Editing a nanobody against a RelE/ParE family toxin

Target, a bacterial type II toxin-antitoxin system toxin of the RelE/ParE family: MRRGVVSKSPQAQLDILDAALFIAEGDPLASDRFVDALTTTFDRLATFPLIGRARPELAPGLRSFPHRTYVIFYRPTPRGVHIVRVLHGARDLPPLLEDL

Starting nanobody: EVQLVESGGGLVQPGGSLRLSCAASGYSFSSYAFGWYRQAPGKGREFVAAIDSDGSTLYADSVKGRFTISRDNSKNTVYLQMNSLRAEDTAVYYCAAGDVENPDADYWGQGTQVTVSS

Co-folded model of the target and the binder:
Amino acid sequence: MRRGVVSKSPQAQLDILDAALFIAEGDPLASDRFVDALTTTFDRLATFPLIGRARPELAPGLRSFPHRTYVIFYRPTPRGVHIVRVLHGARDLPPLLEDL
Amino acid sequence: EVQLVESGGGLVQPGGSLRLSCAASGYSFSSYAFGWYRQAPGKGREFVAAIDSDGSTLYADSVKGRFTISRDNSKNTVYLQMNSLRAEDTAVYYCAAGDVENPDADYWGQGTQVTVSS
């Protein structure tokens, strides 16, 4: 299968790093497994770009998909997906998603 | 636990139309997102169109305006209406389903051949 393209916003890249560093404080191997699993989930979103829940109340074209205790926010693109944010599910999301 | 069976492929002249069907078996049809993909000989499988459980759609640029994806939850069937067919649309077309609640459970059909020849 020709794989869809996964691109990430600069803030999504920082989100992923923050999550990985937080997990690594408790268990560095768990952090590596989290990043690997997250990458697999991104590839799945590129294959099924409409599998995530539509979130028009948060931003136009935005979708969300759960990944463990995190939520992936993304937009489908013609060639795959663009990852907008990766946020812990307990955070107050509306301020973090302004101007999307 | 979901089986997908495509039908409706065939031989058609350029400018013609075909309607592909994807019959799904399983009790959760209404909760799945579906997509159509195609693979030409010697090439990778590429995205064609997708539809979510609420009926929102997405199309590849190469088919936008010519193809229409739809779903009929009462018949557990997803359709791809293909109009204004071109030689480059020749491929095996696959239906696929993704389950949000089971991230390891992706389902693919066997494919149906579409041939557009002058």

The site centred on the toxin's hydrophobic Phe48, Pro49, Leu50 and Ile51, with Phe65 and the positively charged Arg44 and Arg63 nearby. Numbering is sequential along each chain, not an antibody scheme, and all edits were to the nanobody. Every structure and binding effect here is a model prediction, not an experimental finding.

The first mutant changed leucine 58 to glutamate, aspartate 99 to serine, asparagine 102 to glycine and proline 103 to lysine. Predicted affinity fell sharply against the starting parent, and no reliable pose emerged. Leu58, in CDR2, had rested on the toxin's Pro49 and Leu50, an unlikely home for a charge, but the CDR3 edits could also have been responsible.

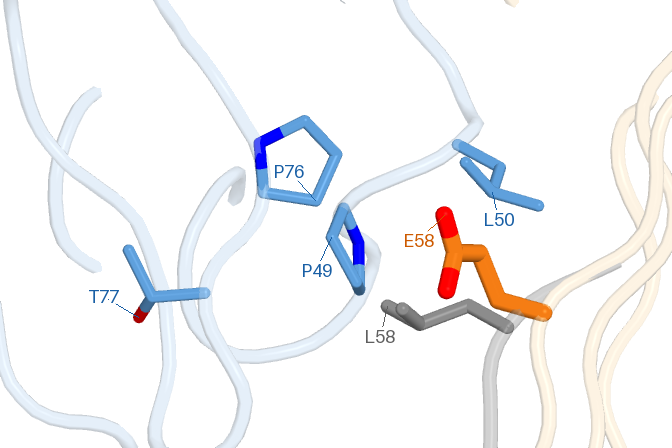
Leucine 58 to glutamate near the toxin's Pro49 and Leu50, with the old side chain gray, the new one orange and toxin residues blue. In every panel, a dashed line is a polar contact in that particular model; the text goes by what most predictions agree on, which may be fewer bonds.

After glycine 98 to leucine, the binder was predicted to bind far more loosely. This CDR3 glycine had only grazed the toxin's Arg44, Phe48 and Ile51. Leucine suits such neighbours in principle, but the mutant had no dependable pose to show what went amiss.

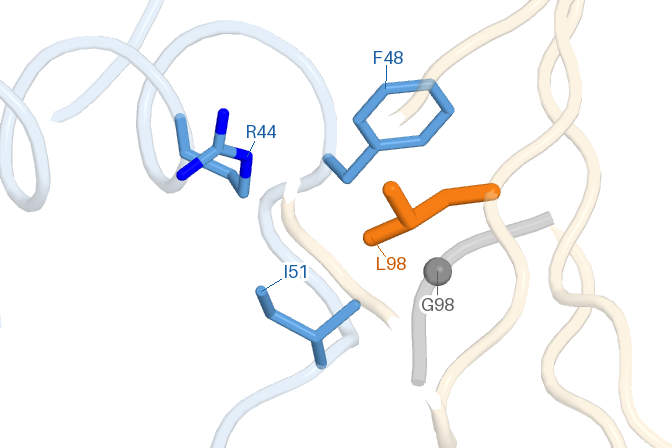
Glycine 98 to leucine near the toxin's Arg44, Phe48 and Ile51.

Next came aspartate 52 to methionine, and the predicted verdict was a badly impaired binder. Asp52, in CDR2, had lain against the toxin's Leu50 and formed a salt bridge with its Arg63. Methionine removed the charge and added length, and the pose became uncertain.

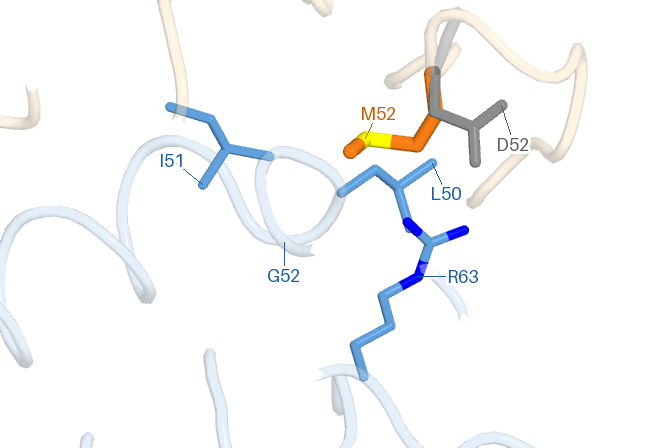
Aspartate 52 to methionine, overlaid on the parent's pose near the toxin's Leu50 and Arg63.

For aspartate 52 to lysine, computed affinity also dropped steeply, with no trustworthy pose. A long, positive side chain facing the toxin's Arg63 could have brought both crowding and repulsion.

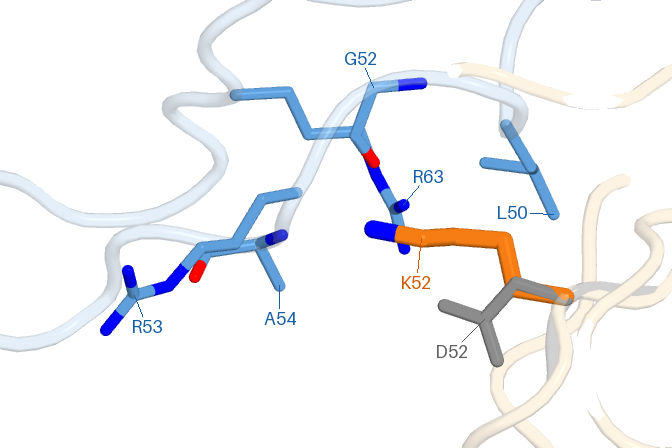
Aspartate 52 to lysine, overlaid on the parent's pose near the toxin's Leu50 and Arg63.

After aspartate 52 to glycine, the binder was predicted to bind tighter, and this mutant became the parent. Gly52 only brushed the toxin's Leu50, but Arg63 found new partners: a salt bridge from the nanobody's Asp54 and a hydrogen bond from its Ser56. The nanobody's Ala50 also reached the toxin's Pro49, while Pro103 lost its backbone hydrogen bond to the toxin's Arg44. The charge at 52 was thus dispensable, and removing the side chain probably let CDR2 settle into a better fit.

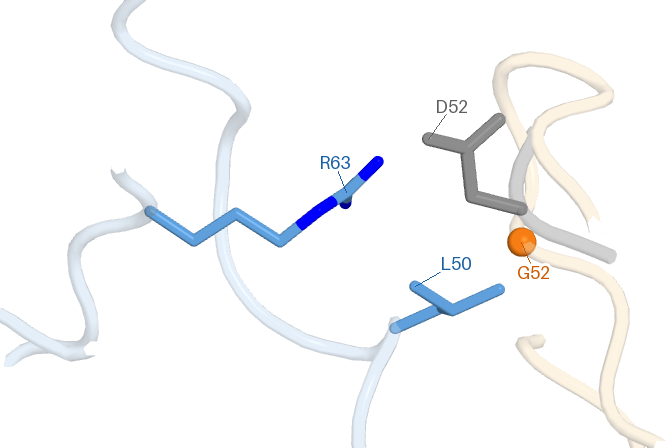
Aspartate 52 to glycine near the toxin's Leu50 and Arg63.

Glycine 98 to leucine was then tried on the new parent, giving a binder predicted to be impaired. Leu98 did pack against the toxin's Arg44, Phe48 and Ile51, but the loop's other contacts shifted. The nanobody's Val100 left the toxin's Phe65 to Pro103, and Asp99 lost its backbone hydrogen bond to Arg44 as Pro103 regained one. These trades do not clearly explain the decline.

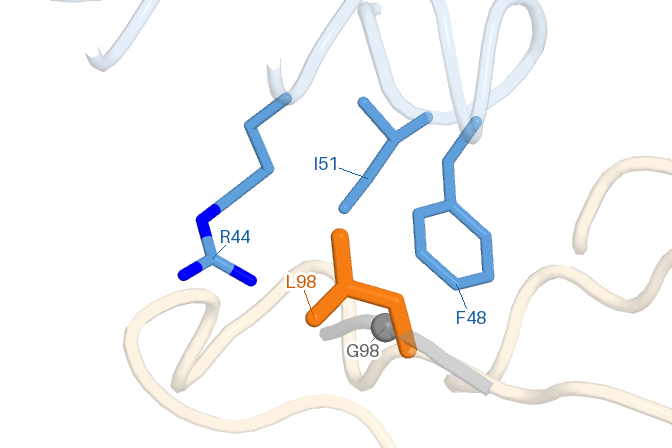
Glycine 98 to leucine beside the toxin's Arg44, Phe48 and Ile51.

For the mutant with leucine 58 to valine, alanine 97 to tyrosine, glycine 98 to isoleucine and aspartate 106 to glutamate, predicted affinity declined. Ile98 gained packing on the toxin's Arg44, Phe48 and Ile51, whereas Tyr97 still hardly met Phe48. The shorter Val58 kept the toxin's Leu50 but swapped Pro49 for Pro76, and Glu106 lost the aspartate's salt bridge to Arg44. The losses may have outweighed the new packing.

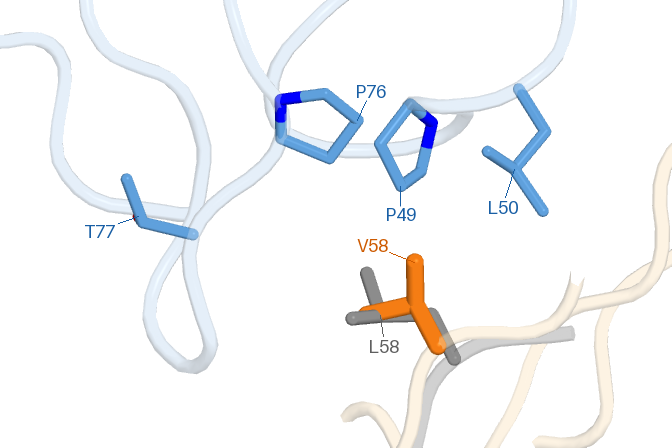
Leucine 58 to valine near the toxin's Pro49, Leu50 and Pro76.

After aspartate 54 to tyrosine, glycine 98 to leucine, aspartate 99 to threonine and asparagine 102 to glutamine, the binder was expected to bind much more loosely. No convincing pose remained. The set removed the acid paired with the toxin's Arg63 while also altering CDR3 beside Arg44.

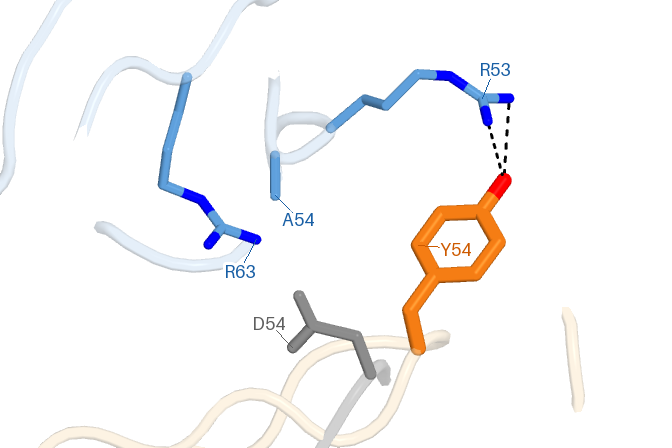
Aspartate 54 to tyrosine near the toxin's Ala54 and Arg63.

Aspartate 54 to tyrosine was also tested alone, and the computed verdict was severe impairment, again without a reliable pose. This edit was therefore enough to cause such a drop. Tyrosine cannot form a salt bridge with the toxin's Arg63, and its bulk may have added to the cost.

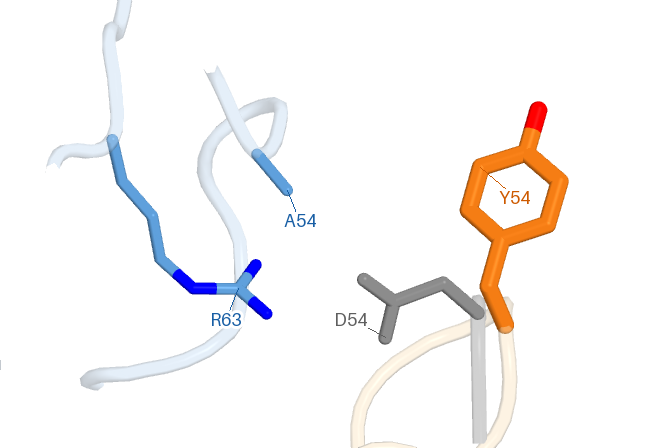
Aspartate 54 to tyrosine beside the toxin's Ala54 and Arg63.

For serine 56 to tyrosine, leucine 58 to asparagine, proline 103 to tyrosine and alanine 105 to aspartate, modelled affinity fell a long way. The pose was unresolved. Ser56 had hydrogen bonded to the toxin's Arg63 and Leu58 had covered its Pro49 and Leu50, so a bulky ring at one and a polar amide at the other were plausible liabilities.

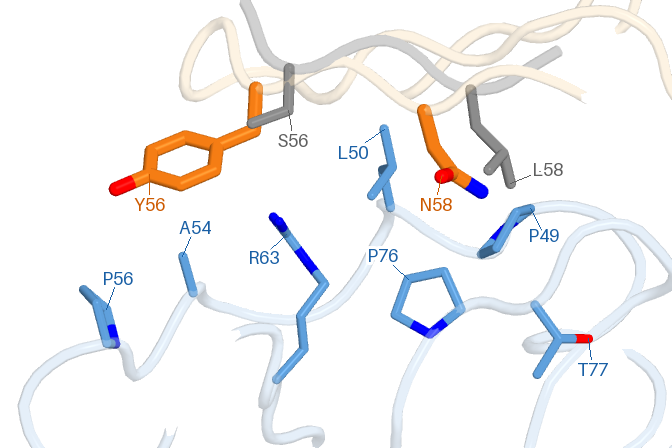
Serine 56 to tyrosine and leucine 58 to asparagine near the toxin's Pro49, Leu50 and Arg63.

After glycine 52 to isoleucine, leucine 58 to valine, aspartate 99 to tryptophan and aspartate 106 to leucine, the binder was predicted to bind far more weakly. There was no firm pose to inspect. Ile52 put bulk back beside the toxin's Leu50 and Leu106 could not pair with its Arg44, though neither effect was isolated.

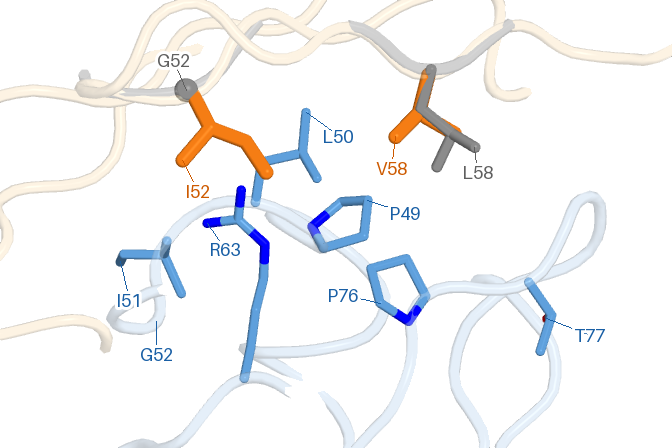
Glycine 52 to isoleucine and leucine 58 to valine, overlaid on the parent's pose near the toxin's Pro49, Leu50 and Arg63.

Serine 56 to aspartate came next, with an equivalent binder predicted, so the parent stayed. The hydrogen bond to the toxin's Arg63 became a salt bridge. Perhaps another acid added little because the nanobody's Asp54 already paired with that arginine.

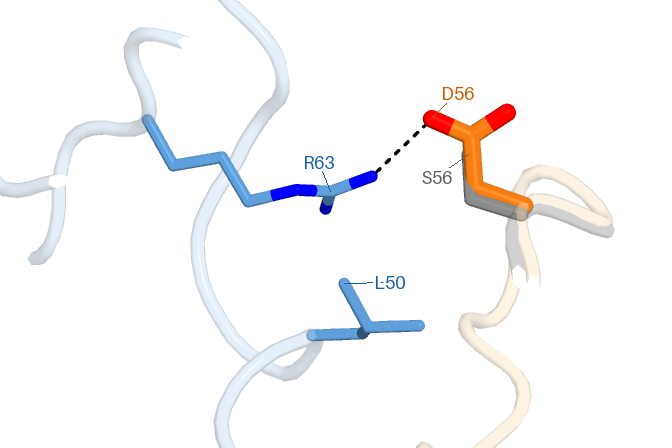
Serine 56 to aspartate near the toxin's Leu50 and Arg63.

For alanine 50 to tryptophan, isoleucine 51 to phenylalanine, serine 56 to leucine and proline 103 to tryptophan, predicted affinity plunged. No credible pose was found. The nanobody's small Ala50 had already touched the toxin's Pro49 and Leu50, probably leaving little room for tryptophan, and Leu56 offered Arg63 no side-chain hydrogen bond.

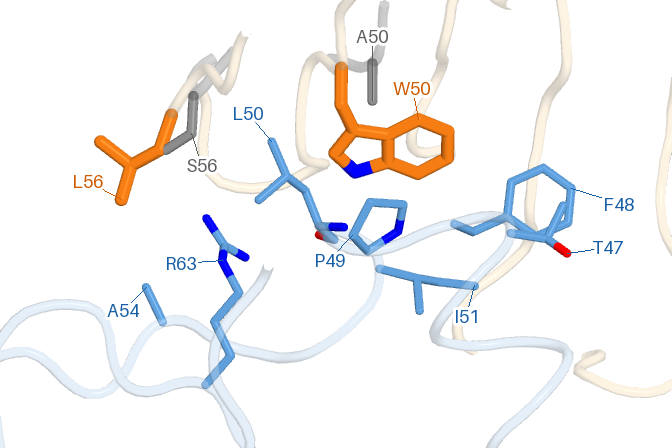
Alanine 50 to tryptophan and serine 56 to leucine near the toxin's Pro49, Leu50 and Arg63.

After glycine 52 to serine, the binder was expected to bind more loosely. Serine made fuller contact with the toxin's Leu50, but the nanobody's Asp54 lost its salt bridge to Arg63, and its Val100 and Trp108 lost the toxin's Pro66 and Met1, respectively. Even a small side chain here seemed to disturb the fit.

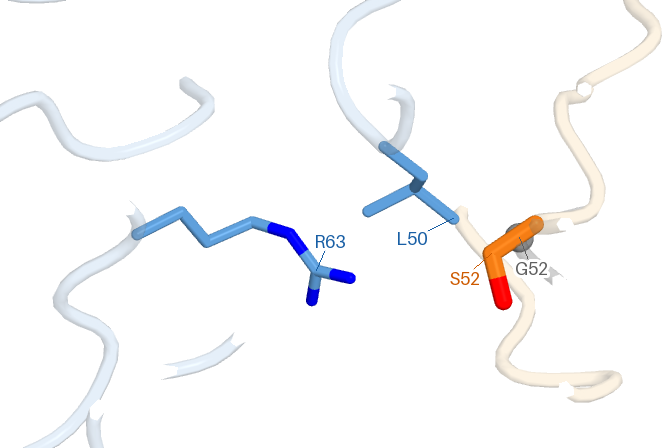
Glycine 52 to serine near the toxin's Leu50 and Arg63.

Another mutant combined aspartate 54 to phenylalanine, alanine 97 to valine, valine 100 to isoleucine and asparagine 102 to glutamate. The prediction was a heavily impaired binder with an uncertain pose. Losing the acid facing the toxin's Arg63 echoed the tyrosine result, although enlarging Val100, which had sat on the toxin's Phe65 and Pro66, may have contributed.

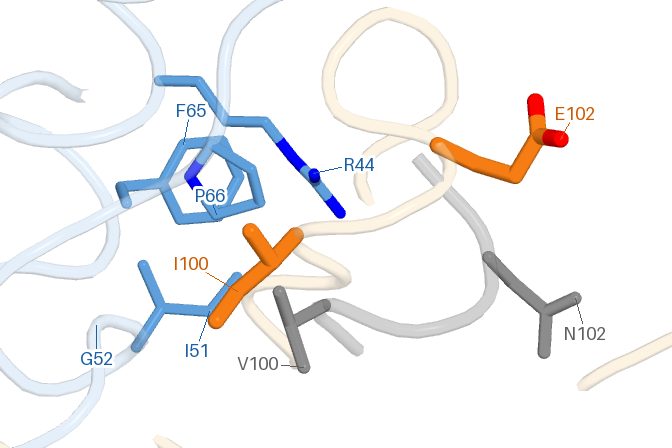
Valine 100 to isoleucine and asparagine 102 to glutamate, overlaid on the parent's pose near the toxin's Arg44, Phe65 and Pro66.

For serine 53 to proline, serine 56 to aspartate, glycine 98 to leucine and valine 100 to alanine, predicted affinity improved, and this mutant became the parent. Leu98 packed against the toxin's Arg44, Phe48 and Ile51, and Ala100 met Ile51 in place of Phe65 and Pro66. The nanobody's Pro103 took over Phe65 and replaced Asp99 in backbone hydrogen bonding to Arg44. Asp56 paired with the toxin's Arg63, while Pro53 just skimmed its Leu50 and Ile51.

Individually, Asp56 had been neutral and Leu98 harmful in the predictions, so context evidently mattered. The smaller Ala100 may have made room for the leucine, or Pro53 may have stiffened CDR2, but no mutant separated these possibilities.

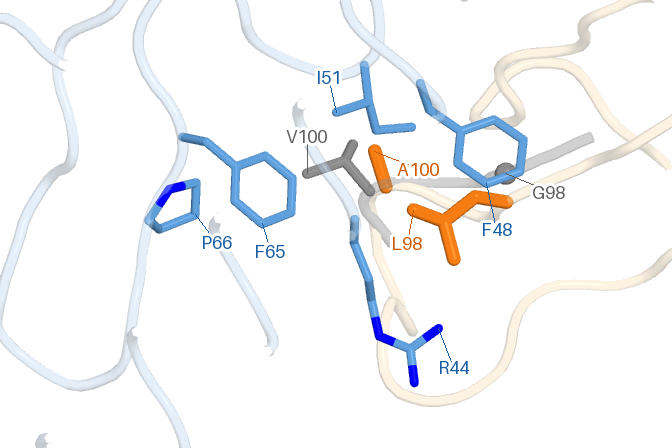
Glycine 98 to leucine and valine 100 to alanine near the toxin's Arg44, Phe48, Ile51 and Phe65.

After alanine 50 to isoleucine, proline 53 to isoleucine, alanine 96 to isoleucine and aspartate 99 to valine, the binder was predicted to bind much less tightly. It had no dependable pose. Ala50 and Ala96 had already reached the toxin's Leu50 and Phe48, respectively, so branched replacements may have overfilled those spaces.

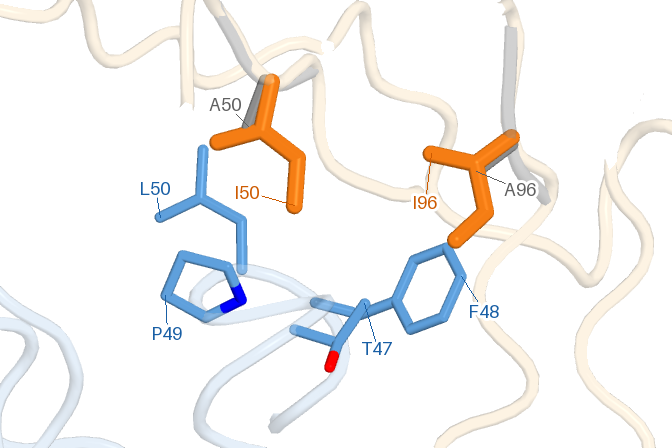
Alanine 50 and alanine 96 to isoleucine, overlaid on the parent's pose near the toxin's Phe48 and Leu50.

With glycine 52 to asparagine, leucine 58 to valine, leucine 98 to phenylalanine and aspartate 106 to asparagine, the modelled verdict was serious impairment. The pose was again doubtful. Refilling position 52 was one suspect, and so was forcing a rigid ring against the toxin's Arg44, Phe48 and Ile51.

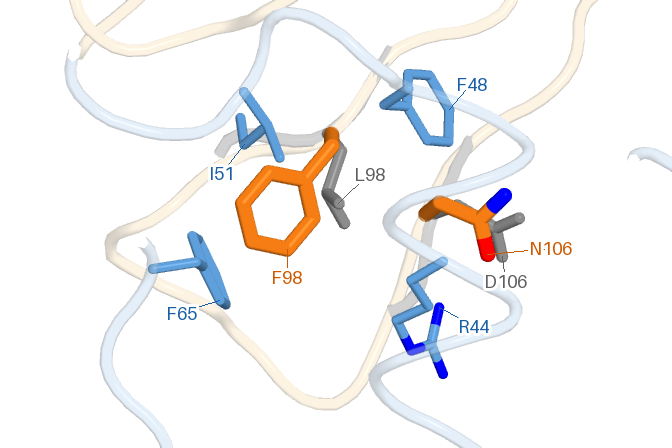
Leucine 98 to phenylalanine and aspartate 106 to asparagine, overlaid on the parent's pose near the toxin's Arg44, Phe48 and Ile51.

For alanine 100 to valine, proline 103 to tyrosine, alanine 105 to proline and aspartate 106 to threonine, computed affinity dropped greatly, leaving no reliable pose. Ala100, Pro103 and Asp106 had touched the toxin's Ile51, Phe65 and Phe48, respectively. Changing them together while moving a proline probably reshaped CDR3.

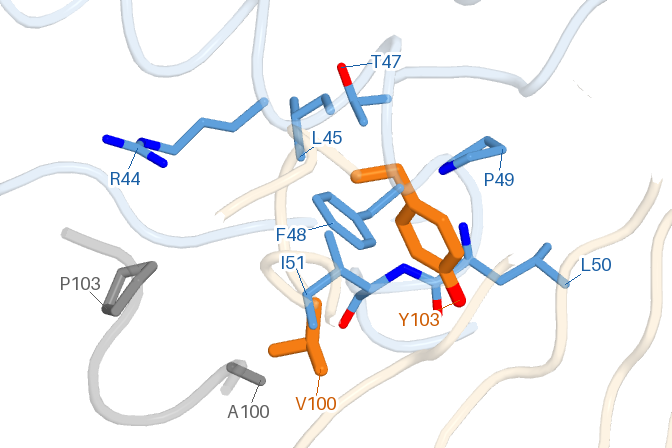
Alanine 100 to valine and proline 103 to tyrosine, overlaid on the parent's pose near the toxin's Arg44, Phe48 and Ile51.

The best design overall carried Gly52, Pro53, Asp56, Leu98 and Ala100. It was predicted to bind far better than the start, with a confidently modelled interface.

Final nanobody: EVQLVESGGGLVQPGGSLRLSCAASGYSFSSYAFGWYRQAPGKGREFVAAIGPDGDTLYADSVKGRFTISRDNSKNTVYLQMNSLRAEDTAVYYCAALDAENPDADYWGQGTQVTVSS

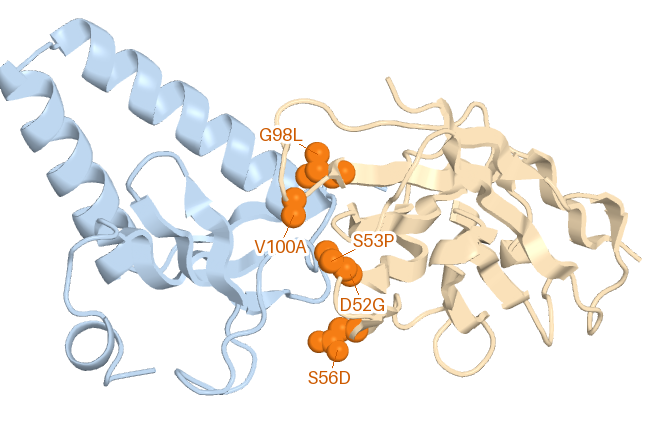
The final complex, with the toxin pale blue, the nanobody pale orange and side chains that differ from the start as orange spheres.

For this toxin, the predictions favored compact hydrophobic cover from Phe48 to Ile51, supplied by the nanobody's Ala33, Ala50, Leu58, Ala96 and Ala100, with Leu98 helpful only as part of its combination. They favored glycine at nanobody position 52, aspartate at 54 facing the toxin's Arg63, and either serine or aspartate at 56. The nanobody's Pro103 and Asp104 held the toxin's Arg44 through backbone hydrogen bonds, with Pro103 also covering Phe65, while framework Tyr37 and Trp108 met the toxin's Thr47. The clearest things to avoid were a side chain at 52, especially a long one, and an aromatic ring in place of Asp54. Extra bulk at 50, 96 and 103 also looked unfavorable, although it was only tested alongside other edits.